Target: SRPBCC family protein, from Bacteria.

Target sequence: MSEYEFVTVWNIDAPVERVWDVIENADAWPEWWKGVLSVTELEKGGDNGVGSIRRTVWRSALPYKLEFDGEVLRVERLKLIEARAFGELDGHGLWQFEAVSDDRARVQYDWRVKTTKAWMNLLAPVARPFFRWNHDTIMSWGEEGLKERLAR

Starting binder sequence: DEKEKKLLDSTIEFFEKYAKKKGDKDLEKLTKKLKKARESGKESPRKLLQVAYVILQAIAQGPELVARIAAALENGPLSAETAQKVIKDYNQ

Predicted structure:
Amino acid sequence: MSEYEFVTVWNIDAPVERVWDVIENADAWPEWWKGVLSVTELEKGGDNGVGSIRRTVWRSALPYKLEFDGEVLRVERLKLIEARAFGELDGHGLWQFEAVSDDRARVQYDWRVKTTKAWMNLLAPVARPFFRWNHDTIMSWGEEGLKERLAR
Amino acid sequence: DEKEKKLLDSTIEFFEKYAKKKGDKDLEKLTKKLKKARESGKESPRKLLQVAYVILQAIAQGPELVARIAAALENGPLSAETAQKVIKDYNQ
């Protein structure tokens, strides 16, 4: 069984509090994140959002749409958001936030996903670069959209 | 961009080696058409990557599906939409 790991870092010219507020509000992702087609709340979490479940539908650079559910596992305000993904994916996501200065933030997103299709294991040397490229493209759309939203 | 061109070139190389290893003449035809389109510069690398991905899916399912895609694309443009429709109909 193969597991893909992708790490992305965004350097954002905004206070970490503003960056947190935008990213934490997953229901609004379709407004600014080009690849996010829809977000639907399936289950409301506690006061800090832990246990919430949201279904996301993604457009990608590859000729398919991807639908999966995300459950928030852990939230530490202004520090991290951890979630698991299930449905069409079996994955794990970790957002980490750092105030670089009063006006600048670093966001790191760690994405781990287990392949659920046997052919991806057999053809991994050619499949992995396709999924890496697709993931990086989606994340670049998110970075661009986030920067634009925060510049308003 | 350059990352897309690099990925496309290495995918075409994989298809060439795989077609030779398996004796898959239909994949060989598809790969030659894809390579020619890449070399011409008339199609965007992203568009060709989408076609390449669908071909990869077909390889995973077997040579009959590859043959059907090769036939569908033989006399027309390299279209990921057309290739995906072939896969959908085949798995119907």

All structures and binding effects described here were predicted by computation, not measured.

## Variant 1: F14K, V66I, D89E

The binder's Phe14 rested against the target's Val126, while Val66 and Asp89 had no lasting target contact. Predicted binding was essentially unchanged, and the starting design remained the incumbent, the design to beat. Lys14 still touched Val126, perhaps because the hydrocarbon stem of lysine can partly replace a ring. The other new residues stayed off the interface.

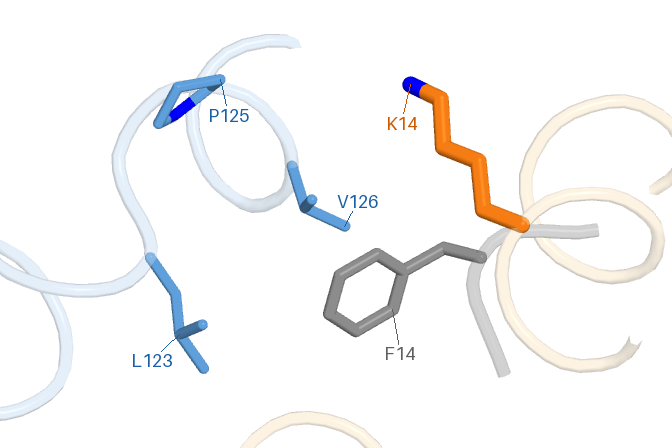
F14K near Leu123, Pro125 and Val126, with the old side chain gray, the new one orange and target residues blue. Dashes in these pictures mark polar contacts in a single prediction; the text counts only contacts that most of the models share.

## Variant 2: Q50R, L56F

Binder Gln50 hydrogen-bonded to the backbone of target Ala61 and lay against Pro63; Leu56 met the target's Trp119, Leu123 and Val126. The pair was computed to be unfavorable and was dropped. Arg50 kept those contacts and added a hydrogen bond to the Leu62 backbone, while Phe56 traded Trp119 for Ala127. A rigid ring may have fitted less well than leucine, though either edit could have been responsible.

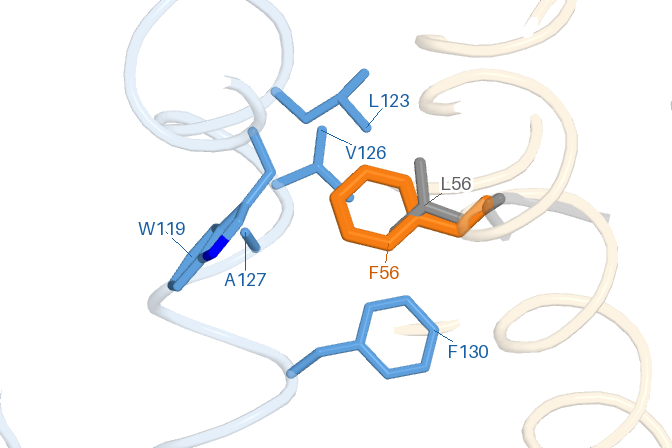
L56F with target Trp119, Leu123, Val126, Ala127 and Phe130.

## Variant 3: E4I, F14Y

Glu4 of the binder both touched and hydrogen-bonded to target Trp133, and Phe14 contacted Val126. This variant was a poorer predicted binder than the incumbent. Ile4 still lay against Trp133 but could not form the hydrogen bond, a plausible cost. Tyr14 kept the Val126 contact, leaving its share unclear.

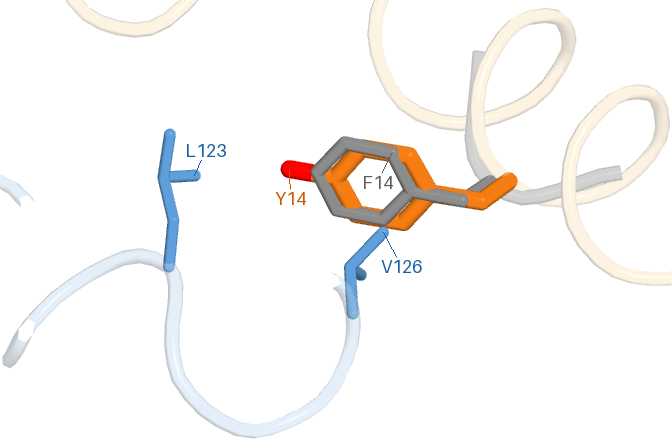
F14Y beside target Leu123 and Val126.

## Variant 4: F14Y, L56Y

Both edits replaced binder residues that touched target Val126, with Leu56 also reaching Trp119 and Leu123. Together they were expected to hurt binding, and neither was kept. Tyr14 stayed on Val126, while Tyr56, like Phe56 before it, gained Ala127 and lost Trp119. This again suggested that a ring suited position 56 poorly.

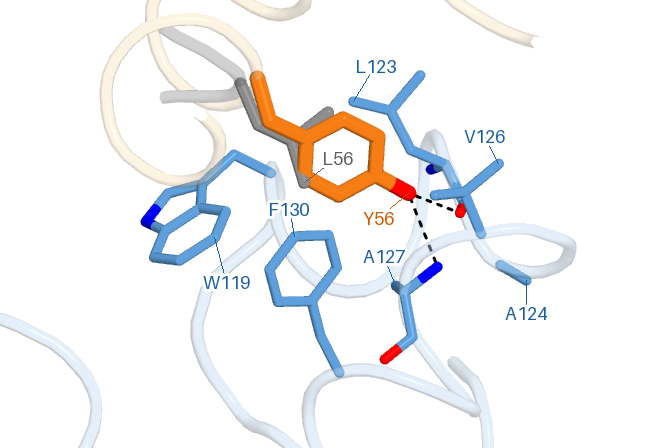
L56Y among target Trp119, Leu123, Val126, Ala127 and Phe130.

## Variant 5: F15Y, Y53F

Binder Phe15 had no consistent target contact, whereas Tyr53 sat among the target's Leu62, Pro63, Tyr64, Phe130 and Phe131. The result was a better predicted binder and became the incumbent, carrying both edits forward.

Phe53 kept these neighbors except Pro63, and Tyr15 grazed Val126. Elsewhere, binder Thr11 reached Val126, and Phe14 and Ile59 reached Leu123. Burying a hydroxyl without a partner is costly, so removing one from this largely nonpolar site may have helped, although the edits were not tested separately.

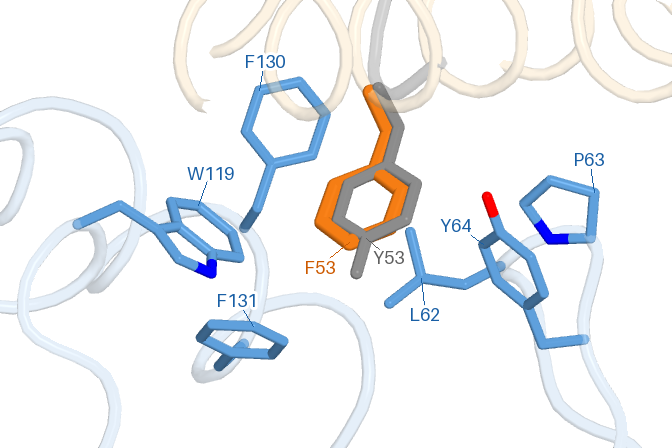
Y53F with target Leu62, Pro63, Tyr64, Trp119, Phe130 and Phe131.

## Variant 6: L7T, R46M

The binder's Leu7 spanned target Pro129, Phe130 and Trp133, and Arg46 also leaned on Trp133. These edits were computed to be strongly unfavorable, so the incumbent stood. Met46 still touched Trp133, but Thr7 reached only Pro129, and binder Glu4 lost its hydrogen bond. Threonine was probably too short and polar to cover the aromatic rings, and a new salt bridge from binder Lys3 to target Asp136 did not make up the difference.

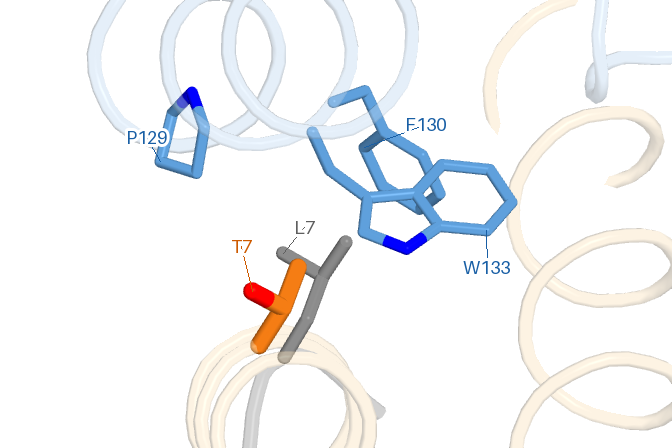
L7T next to target Pro129, Phe130 and Trp133.

## Variant 7: E4Y, F14Y, Q50Y

In the incumbent, Glu4 hydrogen-bonded to target Trp133, Phe14 touched Leu123 and Val126, and Gln50 engaged Ala61 and Pro63. The triple tyrosine variant was a much poorer predicted binder. Tyr4 lacked the hydrogen bond, Tyr14 exchanged Leu123 for Pro125, and Tyr50 kept the bond to Ala61 but left Pro63. Binder Arg46 and Gln84 also lost packing on Trp133 and Pro63, respectively, so the damage may have been spread across the interface.

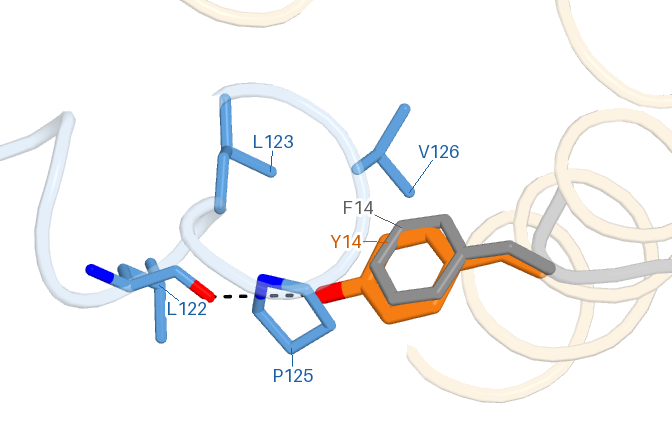
F14Y near target Leu122, Leu123, Pro125 and Val126.

## Variant 8: L7E, F53W, Q57V

Binder Leu7 covered target Pro129, Phe130 and Trp133, and Phe53 nestled among Leu62, Tyr64, Phe130 and Phe131. Gln57 had no regular contact. The combination was expected to hurt badly and was discarded.

The binder shifted on the target. Trp53 now lay against Pro129, Phe130 and Trp133, while Val57 brushed Leu62 and Phe130. Glu7 formed a salt bridge with target Arg132 but lost both aromatic partners. Tryptophan may have been too large for the original site, and glutamate too polar to replace leucine.

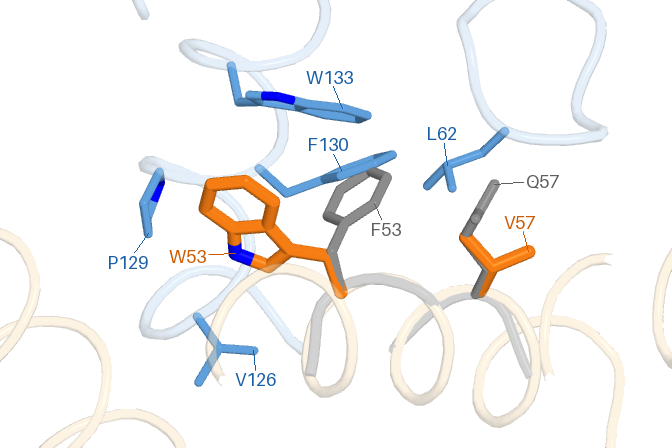
F53W and Q57V with target Leu62, Val126, Pro129, Phe130 and Trp133, the old binder overlaid on the new pose.

## Variant 9: F14Y, L49Q, L56W

The binder's Phe14 and Leu56 shared target Leu123 and Val126, with Leu56 also touching Ala127. Leu49 lay against Phe130 and Trp133. This set was computed to be highly unfavorable. The binder could not be placed reliably, so its new contacts were unknown. A polar amide against aromatic rings and a bulky indole at position 56 were both plausible causes.

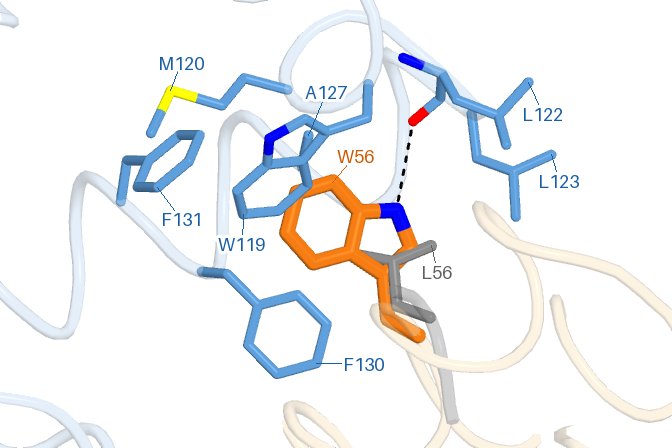
L56W with target Trp119, Leu123, Ala127, Phe130 and Phe131.

## Variant 10: F53L, I59L

Binder Phe53 contacted target Leu62, Tyr64, Phe130 and Phe131, and Ile59 contacted Leu123. Although both replacements were hydrophobic, the variant was a far poorer predicted binder. Leu53 no longer reached Tyr64 or Phe131, Leu59 only skimmed Leu123, and binder Gln84 lost its hydrogen bond to the Pro63 backbone. Leucine probably underfilled the space that the ring had occupied.

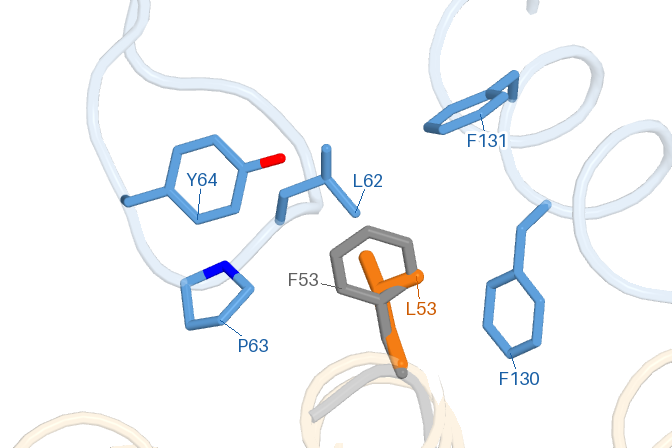
F53L among target Leu62, Pro63, Tyr64, Phe130 and Phe131.

## Variant 11: L7A, I59V

These edits shortened binder Leu7, which touched target Pro129, Phe130 and Trp133, and Ile59, which touched Leu123. They were expected to hurt severely, and the incumbent was retained. No dependable binding arrangement emerged. Lost nonpolar surface was a likely cause, consistent with the earlier replacements of Leu7, though Val59 may have contributed.

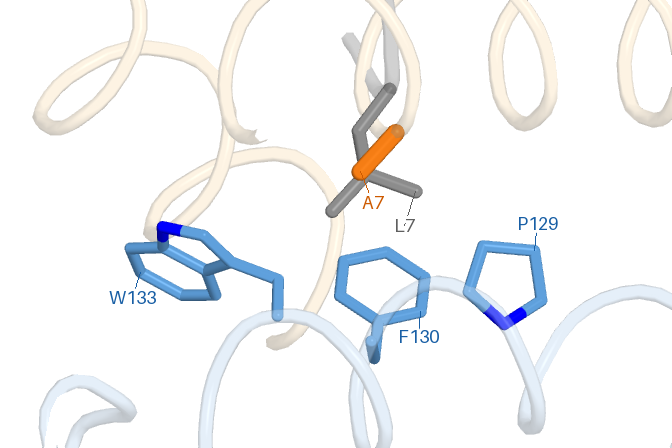
L7A facing target Pro129, Phe130 and Trp133.

## Variant 12: Q50H, F53L, L56F

All these residues lay on the binder's third helix. Gln50 met target Ala61 and Pro63; Phe53 met Leu62, Tyr64, Phe130 and Phe131; Leu56 met Leu123, Val126 and Ala127. The changes were computed to be very unfavorable, and the binder's placement was too uncertain to assign contacts. Exchanging the ring and the leucine roughly preserved composition, which suggested that shape at each position mattered.

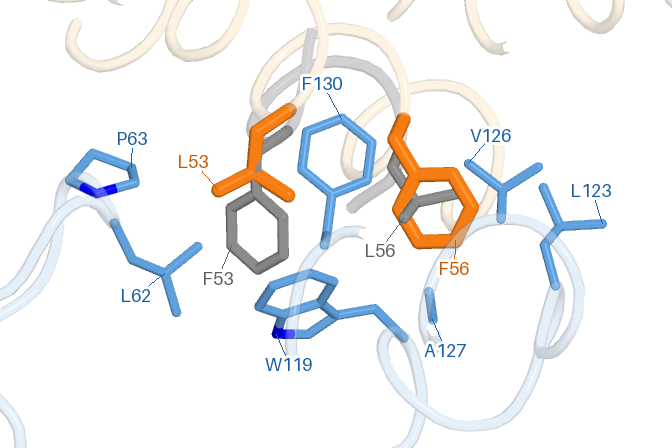
L56F and F53L with target Leu62, Pro63, Trp119, Leu123, Val126 and Phe130.

## Variant 13: F14I, Y15D, Q50M

Binder Phe14 pressed on target Leu123 and Val126, Tyr15 lightly touched Val126, and Gln50 bonded to the Ala61 backbone beside Pro63. A much poorer predicted binder resulted. Ile14 made only a glancing contact with Val126, Asp15 had no stable contact, and Met50 kept Pro63 without the hydrogen bond. Binder Phe53 and Gln57 gained Trp119, but this apparently did not offset the lost bond and thinner packing around Leu123 and Val126.

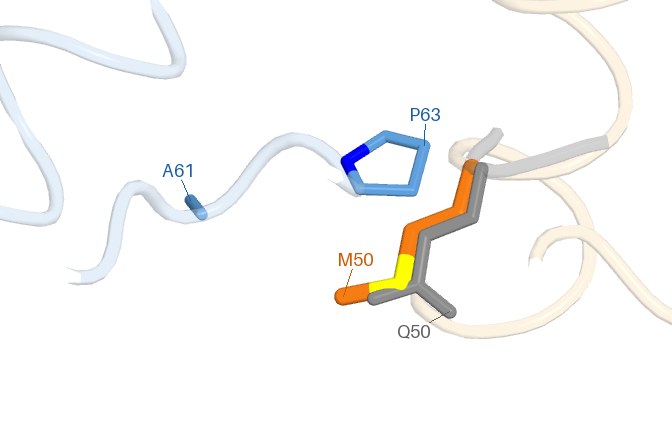
Q50M beside target Ala61 and Pro63.

## Variant 14: L49M, F53I, A60V

The binder's Leu49 touched target Phe130 and Trp133, Phe53 occupied the site lined by Leu62, Tyr64, Phe130 and Phe131, and Ala60 touched Trp119. The edits were expected to hurt greatly and were rejected. Met49 and Val60 preserved their partners, while Ile53 gained Pro63 but lost Tyr64 and Phe131. Leu53 had lost those same aromatic contacts, making the missing ring the likeliest explanation.

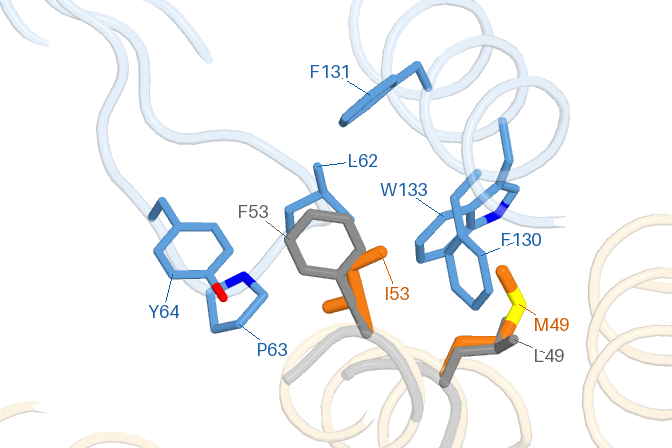
F53I and L49M with target Leu62, Pro63, Tyr64, Phe130, Phe131 and Trp133.

## Variant 15: R46V, Q57L, A70Q

Binder Arg46 lay against target Trp133, while neither Gln57 nor Ala70 had a persistent contact. This combination was computed to be favorable, and all its edits passed into the new incumbent.

Val46 maintained the Trp133 contact, so arginine's charge was apparently dispensable. Leu57 reached target Trp119, binder Phe53 regained Pro63, and Gln70 stayed away from the target. Leucine's nonpolar contact with the indole was a plausible source of the gain, but no variant isolated it.

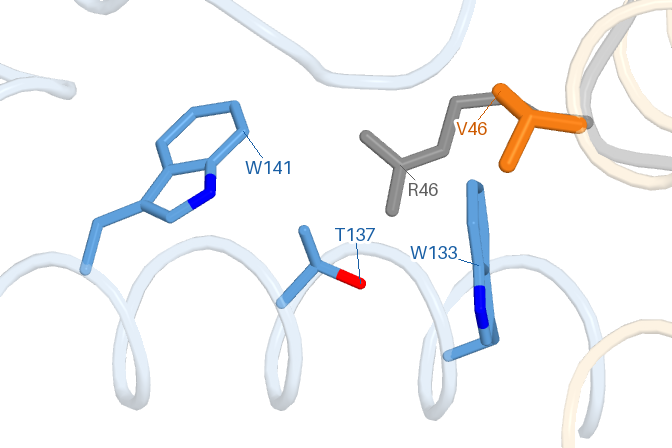
R46V near target Trp133, Thr137 and Trp141.

## Variant 16: P45I, I87L

Neither Pro45, in the binder's third helix, nor Ile87, in its fifth, made steady contact with the target. The variant was a poorer predicted binder and was not kept. The new residues also stayed off the interface, so the contacts did not explain the decline.

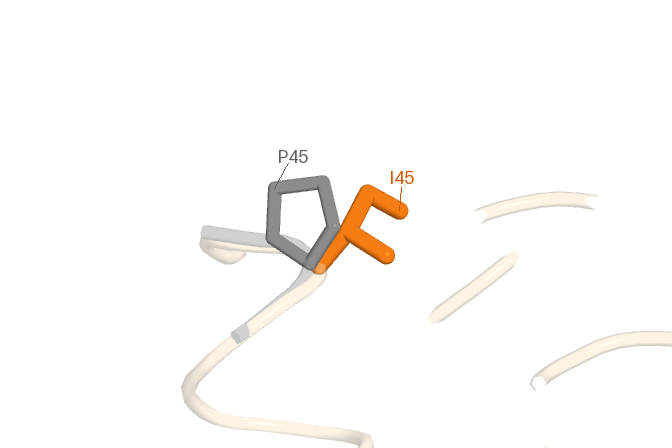
P45I, with no target residue close enough to be drawn.

## Final design and what the target favors

Variant 15 was the best overall, carrying F15Y, R46V, Y53F, Q57L and A70Q. It was a far better predicted binder than the starting design, with a confidently modelled interface.

Final binder sequence: DEKEKKLLDSTIEFYEKYAKKKGDKDLEKLTKKLKKARESGKESPVKLLQVAFVILLAIAQGPELVARIQAALENGPLSAETAQKVIKDYNQ

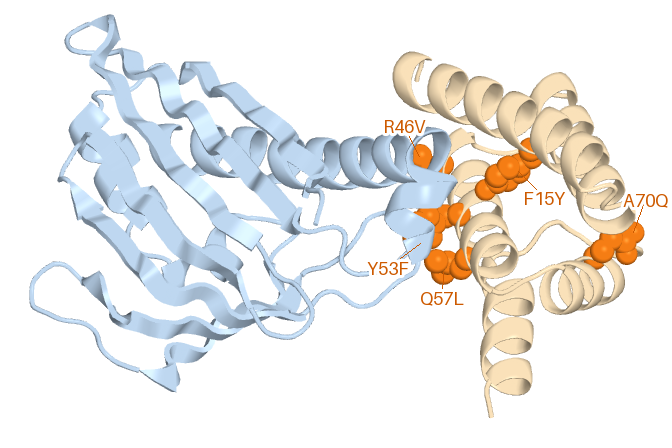
The final complex, with the target pale blue, the binder pale orange and side chains that differ from the start as orange spheres.

The predictions favored a largely hydrophobic face on the binder's first and third helices, with the caveat that edits were always tested in groups. Position 53 was best served by phenylalanine, among target Leu62, Pro63, Tyr64, Phe130 and Phe131. Leucines at 7 and 49 covered target Phe130 and Trp133, supported by Thr11 and Val46. Binder Leu56, Leu57 and Ala60 met target Trp119, while Phe14, Tyr18 and Leu56 met Leu123. The favored polar contacts ran from binder Glu4 to target Trp133, and from Gln50 and Gln84 to the backbones of Ala61 and Pro63, respectively.

The predictions argued against short or charged residues at binder position 7, aliphatic residues or tryptophan at 53, and rings at 56. Variants with tyrosine at 14, or with Glu4, Leu49, Gln50 or Ile59 replaced, also fared worse, and new salt bridges did not rescue designs that had lost hydrophobic packing.